# Designing a nanobody against a deer UPAR/Ly6 domain protein

The target is a UPAR/Ly6 domain-containing protein from Cervidae: MILLPIVLMTLECFQCYRVNASGVCESRGGTCQTKENQQCFLRKIYEGGKLSYGHQGCSQLCIPMKLFNLNITVEYKCCQDSPLCNKF

The starting nanobody, numbered sequentially like the target, is: QVQLVESGGGLVQAGGSLRLSCAASGRTSRIFETGWFRQAQGKEREFVATIFYLGDITYYTNSVKGRFTISRDDATNTVYLQMNSLKPEDTAIYYCAAEADSDDDDDEDGTFSEYWGQGTQVTVSS

Predicted complex (target, then binder):
């Protein structure tokens, strides 16, 4: 017999408003706990093909995708499989 | 704080067009991305389109590519979704959602805020 408890899963994620190109958080860094329907996210912004900055946090808006034009690329990664999975 | 209000939904025949608006008010200068999501009855909410404000870069889910166009008007703080060649499968409640930094004096330490509108119904009849 399998017991399936109703579990409200929370996940600890890195939280950083602005991660620089070297992977260092320029704001006060920390963590956030996901709420229901949230994932950890990581967003990387490339300018001229070069990594410029990124964002880390908890979000229900995260969709894994890549946005780009001739000069700018924005790469989204979303995860919920392990704590702090949104490592830069 | 930011408030989002969607408008422009309605009933339209297949092949028709609608233009949705997402008007933002409040501290709108901190918004850096706005997107559209939709939820059909009995289904999970799905991504439709987004615009990233740096460079006005857009991205679309495959099923709407070529038919839908997202754009923004910075002067009016409004993001639009032009929907052409509508199909019955596009029937859903459409939500706009925006992401902004929470930059006031007390909260400059790097949080993001997510704002959602209340949704607008789009119904496409055959």
């Amino acid at each position: 017999m399998i017991l399936l408890p109703i579990v409200l899963m929370t996940l600890e994620c890195f939280q950083c408003y602005r991660v620089n190109a070297s992977g260092v958080c320029e704001s006060r860094g920390g963590t956030c706990q996901t709420k229901e329907n949230q994932q950890c996210f990581l967003r990387k912004i490339y300018e001229g093909g070069k990594l410029s900055y990124g964002h880390q946090g908890c979000s229900q808006l995260c969709i894994p995708m890549k946005l780009f034009n001739l000069n700018i690329t924005v790469e989204y990664k979303c995860c919920q499989d392990s704590p702090l999975c949104n490592k830069f | 704080q930011v408030q989002l209000v969607e408008s422009g939904g309605g009933l339209v025949q297949a092949g028709g067009s609608l233009r949705l608006s997402c008007a933002a008010s409040g501290r709108t200068s901190r918004i850096f991305e706005t997107g559209w999501f939709r939820q059909a009855q009995g289904k999970e909410r799905e991504f439709v389109a987004t615009i990233f404000y740096l460079g006005d870069i857009t991205y679309y889910t495959n099923s709407v590519k070529g038919r839908f166009t997202i754009s923004r008007d910075d002067a009016t703080n409004t993001v639009y979704l032009q929907m052409n060649s509508l199909k019955p499968e596009d029937t859903a409640i459409y939500y706009c959602a925006a992401e902004a930094d929470s930059d006031d004096d007390d909260d400059e330490d790097g949080t993001f805020s997510e704002y959602w509108g209340q949704g607008t119904q789009v119904t496409v009849s055959s």

The structures and outcomes we discuss all come from computation, and none is measured.

Variant 1. With D109S and F112L, the nanobody looks neither better nor worse in prediction than the starting design, our current lead. In CDR3, serine gives up the salt bridge to target R28, while leucine covers target Y17, F41 and H55 as phenylalanine did. Either the bridge matters little or the two changes offset each other.

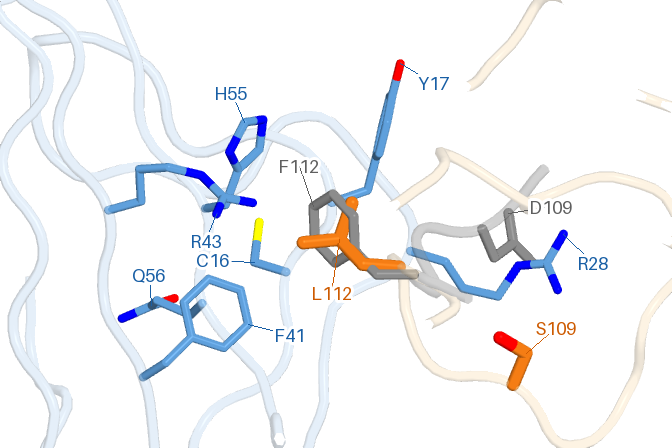
F112L and D109S near target Y17, R28, F41 and H55, with old side chains gray, new ones orange and target residues blue. Here and below, any dashes link polar atoms that lie close in one sampled model; the text goes by what most predictions agree on, which may be fewer bonds.

Variant 2. G55R, Y59K and G110Y are predicted to make a poorer binder than the current lead. In CDR2, R55 keeps a hydrogen bond to target N69, while K59 shifts from target M65 and L67 to I63 and M65. Y110 rests on target Y17 but loses glycine's backbone hydrogen bond to target Q15. We cannot separate the three effects.

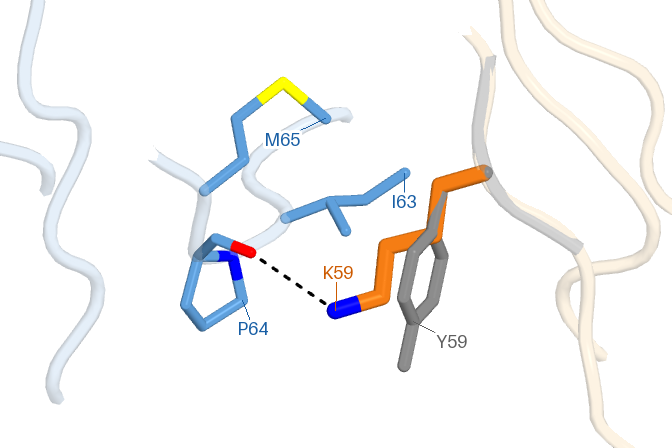
Y59K near target I63 and M65, with the old binder laid onto the new pose.

Variant 3. Given Y59D and D101M, predicted binding stays level. D59 lets go of target M65 but still meets target L67. In CDR3, M101 lies against target Y17 without aspartate's hydrogen bond. Neither lost contact seems essential, and the current lead stands.

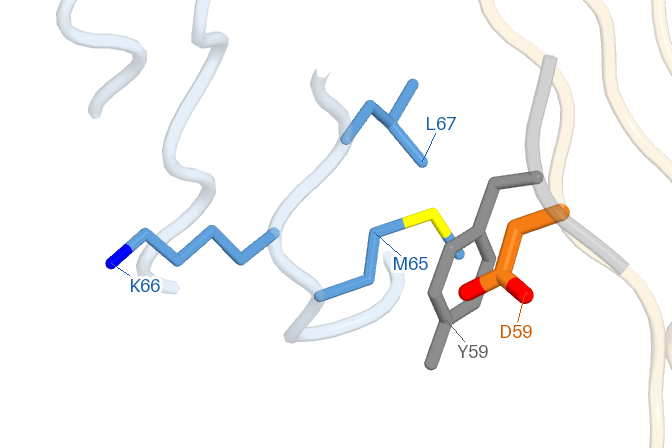
Y59D beside target M65, K66 and L67.

Variant 4. Under G110R and T111D, modelled binding improves. Arginine keeps the backbone hydrogen bond to target Q15, and adds packing and a hydrogen bond with target Y17. D111 sits against Q15 as threonine did. The new grip on Y17 plausibly helps, even though binder E33 loses its salt bridge to target R43. Both changes enter the current lead.

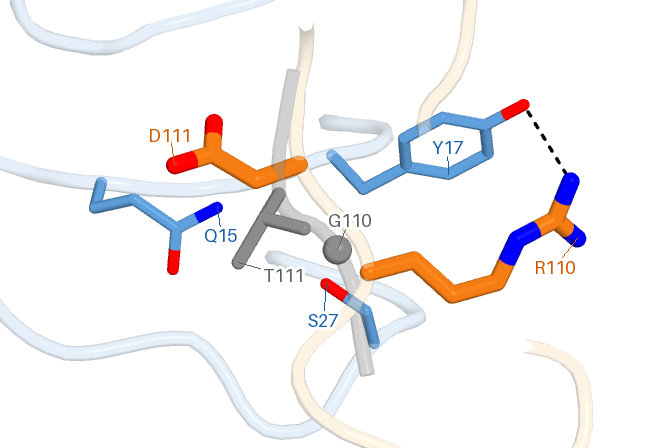
G110R and T111D near target Q15, Y17 and S27.

Variant 5. Should we adopt L54S, D109S and F112M, the target is expected to be held far more weakly. S54 in CDR2 hardly reaches target I72, S109 loses the bridge to target R28, and M112 keeps phenylalanine's partners. Since D109S was tolerated in variant 1, I suspect the lost hydrophobic bulk at 54, though it is not tested alone.

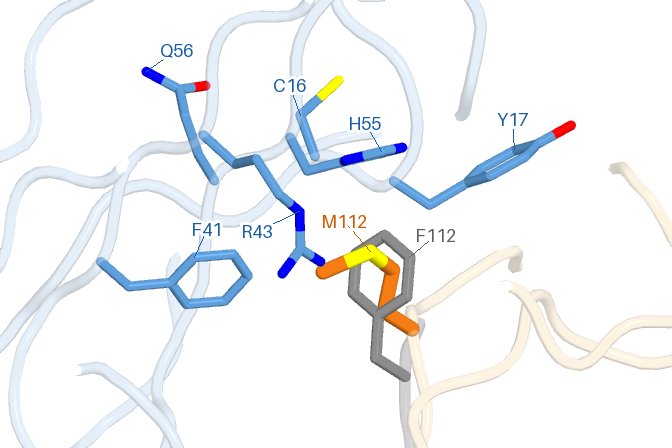
F112M among target Y17, F41 and H55.

Variant 6. The F32Y, F52L and I57V variant looks like a far worse binder in prediction. Y32 in CDR1 adds a hydrogen bond to target R43, and L52 in CDR2 moves from target V74 to L67. The shorter V57 keeps target L67 but loses F68, N69 and I72, while binder T50 leaves target M65. CDR2 may now fill this hydrophobic patch too loosely.

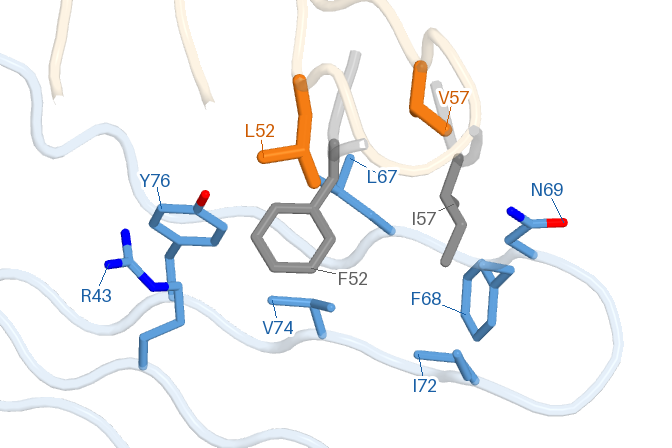
I57V and F52L near target L67, F68, N69, I72 and V74.

Variant 7. Against the current lead, F52L and F112L are predicted to give a better binder. L52 now touches both target L67 and V74, while L112 keeps target Y17 and H55 but releases F41. Binder E33 regains its bridge to target R43 and its packing against target Y76. So leucine can suit position 52, at least with F32 and I57 intact. We carry both changes forward.

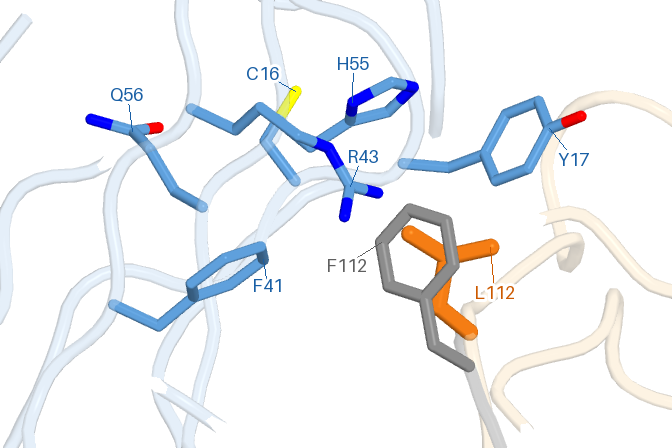
F112L beside target Y17, F41 and H55.

Variant 8. With L54I, R110E and E114D, computed binding drops. I54 keeps target I72 but loses I45, and E110 loses the hydrogen bond to target Y17. In CDR3, D114 retains glutamate's contacts with target S59, Q60 and L61 and adds a hydrogen bond to Q38. The losses at 54 and 110 offer the more visible explanation.

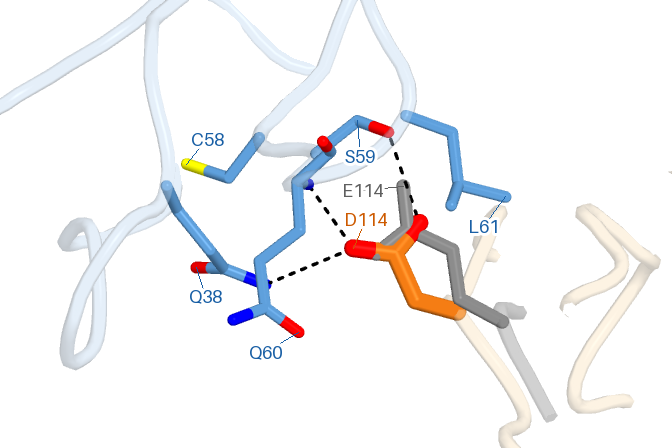
E114D near target Q38, S59, Q60 and L61.

Variant 9. Predicted binding under L112I and E114W is severely impaired. No reliable bound arrangement emerges, so we can only reason from the old contacts. L112 lay against target Y17 and H55, and E114 hydrogen-bonded to target S59 and the Q60 backbone. A bulky tryptophan is unlikely to reproduce those bonds.

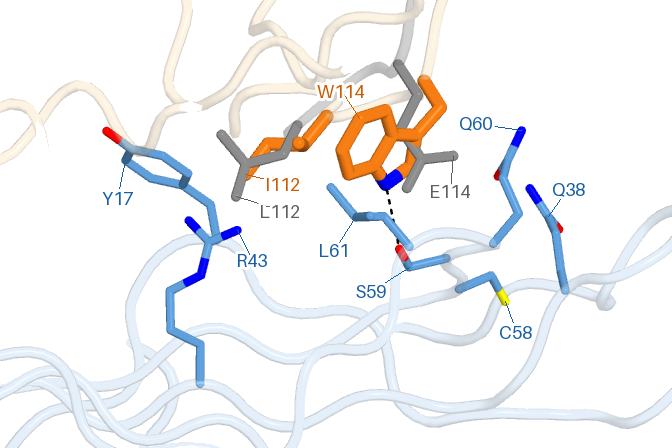
E114W and L112I with target Y17, S59, Q60 and L61.

Variant 10. If we take L54N and E114W, the expected hold on the target is far weaker. Again the model cannot place the binder with confidence. Polar asparagine replaces a leucine that nestled against target I45 and I72. E114W is common to this variant and the previous one, which makes it a suspect without isolating it.

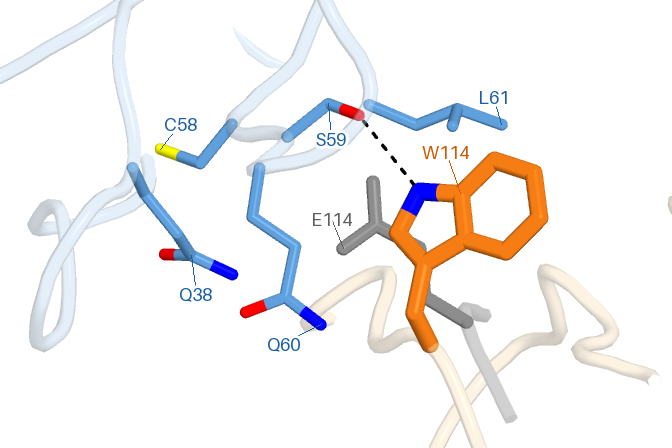
E114W with target Q38, S59, Q60 and L61.

Variant 11. The T50S, G55S and D109L variant is modelled as a far worse binder, with an uncertain placement. T50 in CDR2 had packed against target M65, G55 had only brushed target N69, and D109 had paired with target R28. Serine might lose packing at 50 or restrict the loop at 55, but that is conjecture.

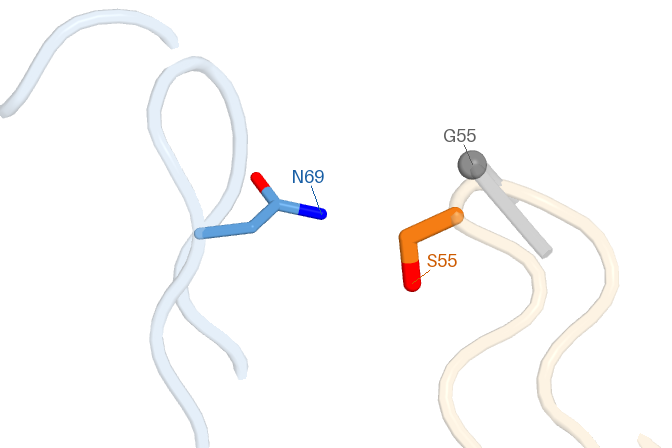
G55S with target N69.

Variant 12. L52Y, I57S and R110L are predicted to leave us a much poorer binder than the current lead. We get no dependable complex to inspect. Serine would strip away the hydrophobic side chain lying along target L67, F68 and I72, and L110 cannot make arginine's hydrogen bond to target Y17. Tyrosine also brings a hydroxyl toward nonpolar target L67 and V74.

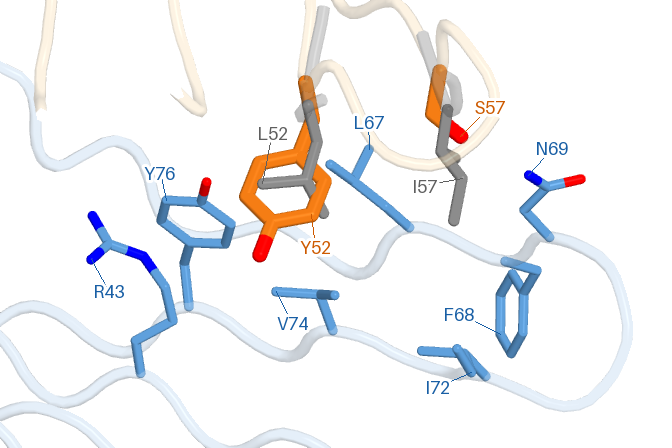
L52Y and I57S with target L67, F68, I72 and V74.

Variant 13. Given T28V, I57L and A98N, predicted binding rises. L57 keeps target L67, F68 and N69 but leaves I72, and binder F32 loses target R43 and H55. Position 28 in CDR1 makes no lasting contact before or after, and 98 in CDR3 still just grazes target L61. The contacts do not explain the gain. All three changes join the current lead.

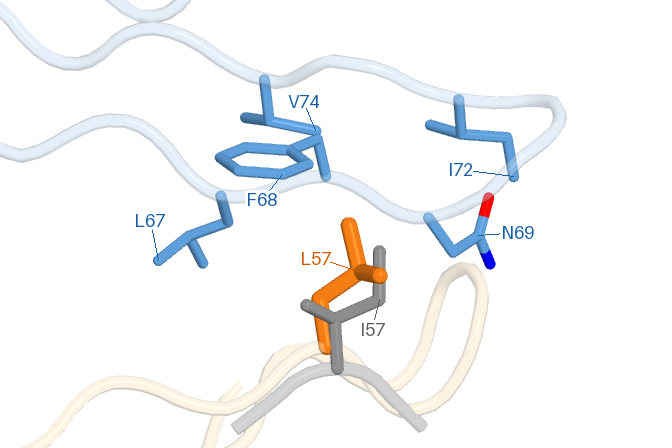
I57L beside target L67, F68, N69 and I72.

Variant 14. Under D107E and D109E, computed binding is preserved. Both CDR3 side chains lengthen but keep their charge. E107 remains at the fringe of target S27, and E109 still forms the salt bridge with target R28. Either acid appears to serve, and we keep the current lead.

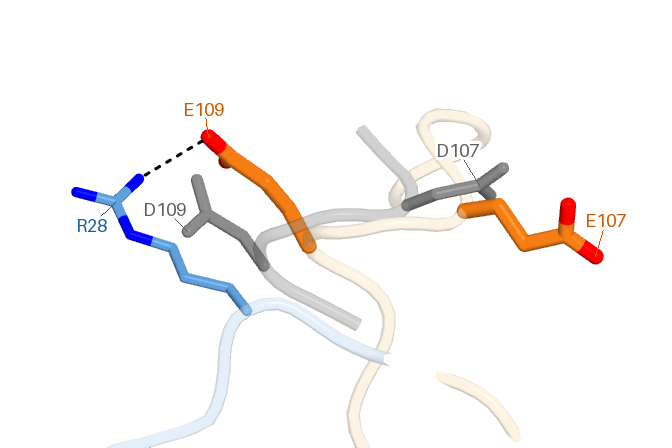
D109E and D107E near target R28.

Variant 15. Should R30M and E108M be adopted, the target is expected to be held about equally tightly. Position 30 in CDR1 has no steady partner either way. M108 in CDR3 adds packing against target S27 and R28 and keeps the backbone-to-backbone hydrogen bond with R28, which needs no particular side chain. The current lead is unchanged.

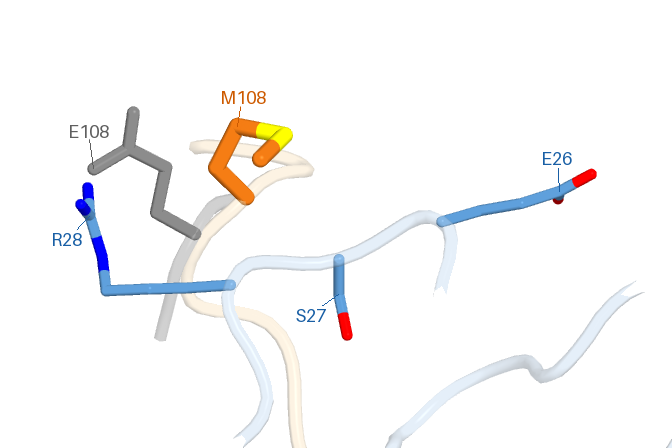
E108M beside target E26, S27 and R28.

Variant 16. The L57R and Y59F variant looks far worse in prediction, and its position on the target is unresolved. Y59 had packed against target M65 and L67, which phenylalanine should also manage. A charged arginine at 57, where leucine met target L67 and F68, seems the likelier problem.

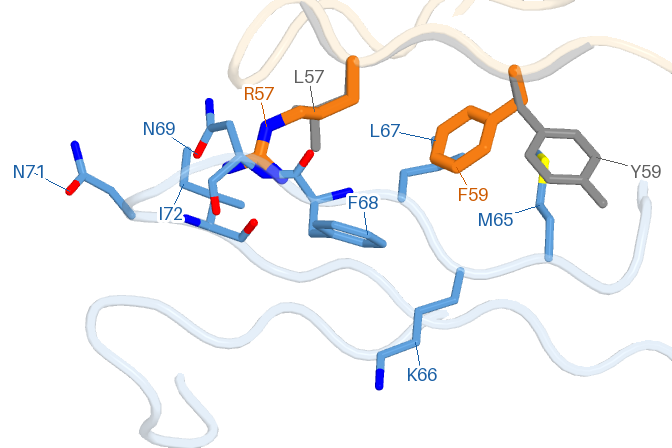
Y59F and L57R near target M65, L67, F68 and N69, with the variant laid onto the earlier design's pose.

Variant 17. Against the current lead, A97E, D107E and E114D are predicted to produce a far poorer binder. E97 puts a charge against target L61, where a small alanine sat in CDR3. D114 trades its hydrogen bond to target S59 for one to Q38, and both it and framework residue W116 lose L61. D107E was tolerated in variant 14, so disruption around L61 is the likely cause.

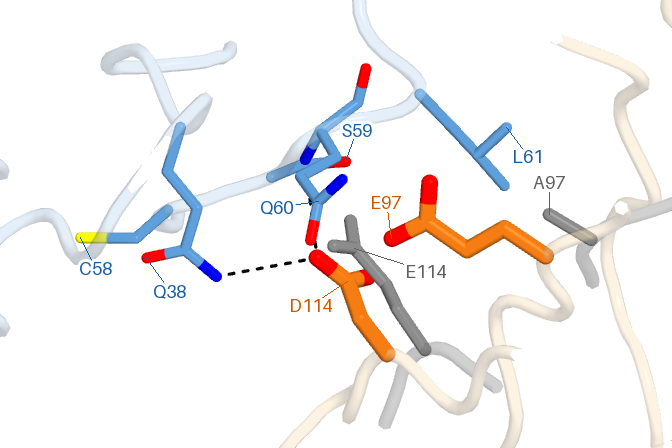
E114D and A97E near target Q38, S59, Q60 and L61.

Variant 18. With L54F and E108Q, modelled binding falls. The phenylalanine ring leaves target I45 and I72 for R43 and V74, and binder E33 stops packing against target Y76. Q108 keeps the backbone pairing with target R28 and adds contacts nearby. As 108 accepted methionine earlier, the poorer fit probably lies at 54.

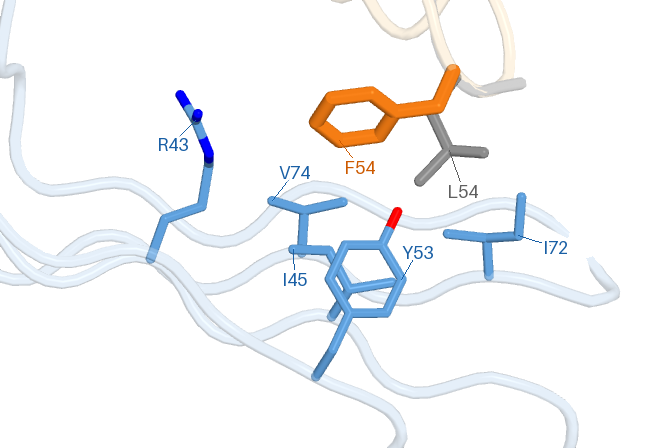
L54F among target R43, I45, I72 and V74.

The best design is variant 13, which carries T28V, F52L, I57L, A98N, G110R, T111D and F112L. It is predicted, with a confidently modelled interface, to bind far better than the start.

Its sequence is: QVQLVESGGGLVQAGGSLRLSCAASGRVSRIFETGWFRQAQGKEREFVATILYLGDLTYYTNSVKGRFTISRDDATNTVYLQMNSLKPEDTAIYYCANEADSDDDDDEDRDLSEYWGQGTQVTVSS

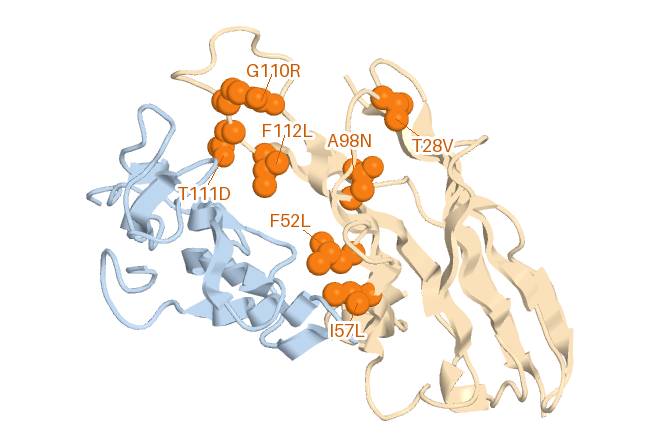
The final complex, with the target pale blue, the binder pale orange and side chains that differ from the start as orange spheres.

So what does this target want? Because the changes come in groups, we read these preferences as inferences. The predictions favor leucines at binder 52, 54 and 57, covering target I45, L67, F68, I72 and V74. Every variant replacing L54 fares worse, as does every one with a smaller or charged residue at 57.

Around target L61, they favor a small A97 beside framework F37 and W116, with E114 hydrogen-bonding to target S59 and Q60. A charge at 97, and aspartate or tryptophan at 114, are best avoided.

Around target Q15, Y17 and H55, they favor binder R110, D111 and L112, while acidic E33 and E99 pair with target R43. The stretch from binder 107 to 109, facing target S27 and R28, appears more forgiving, and extra packing there brings no clear predicted gain.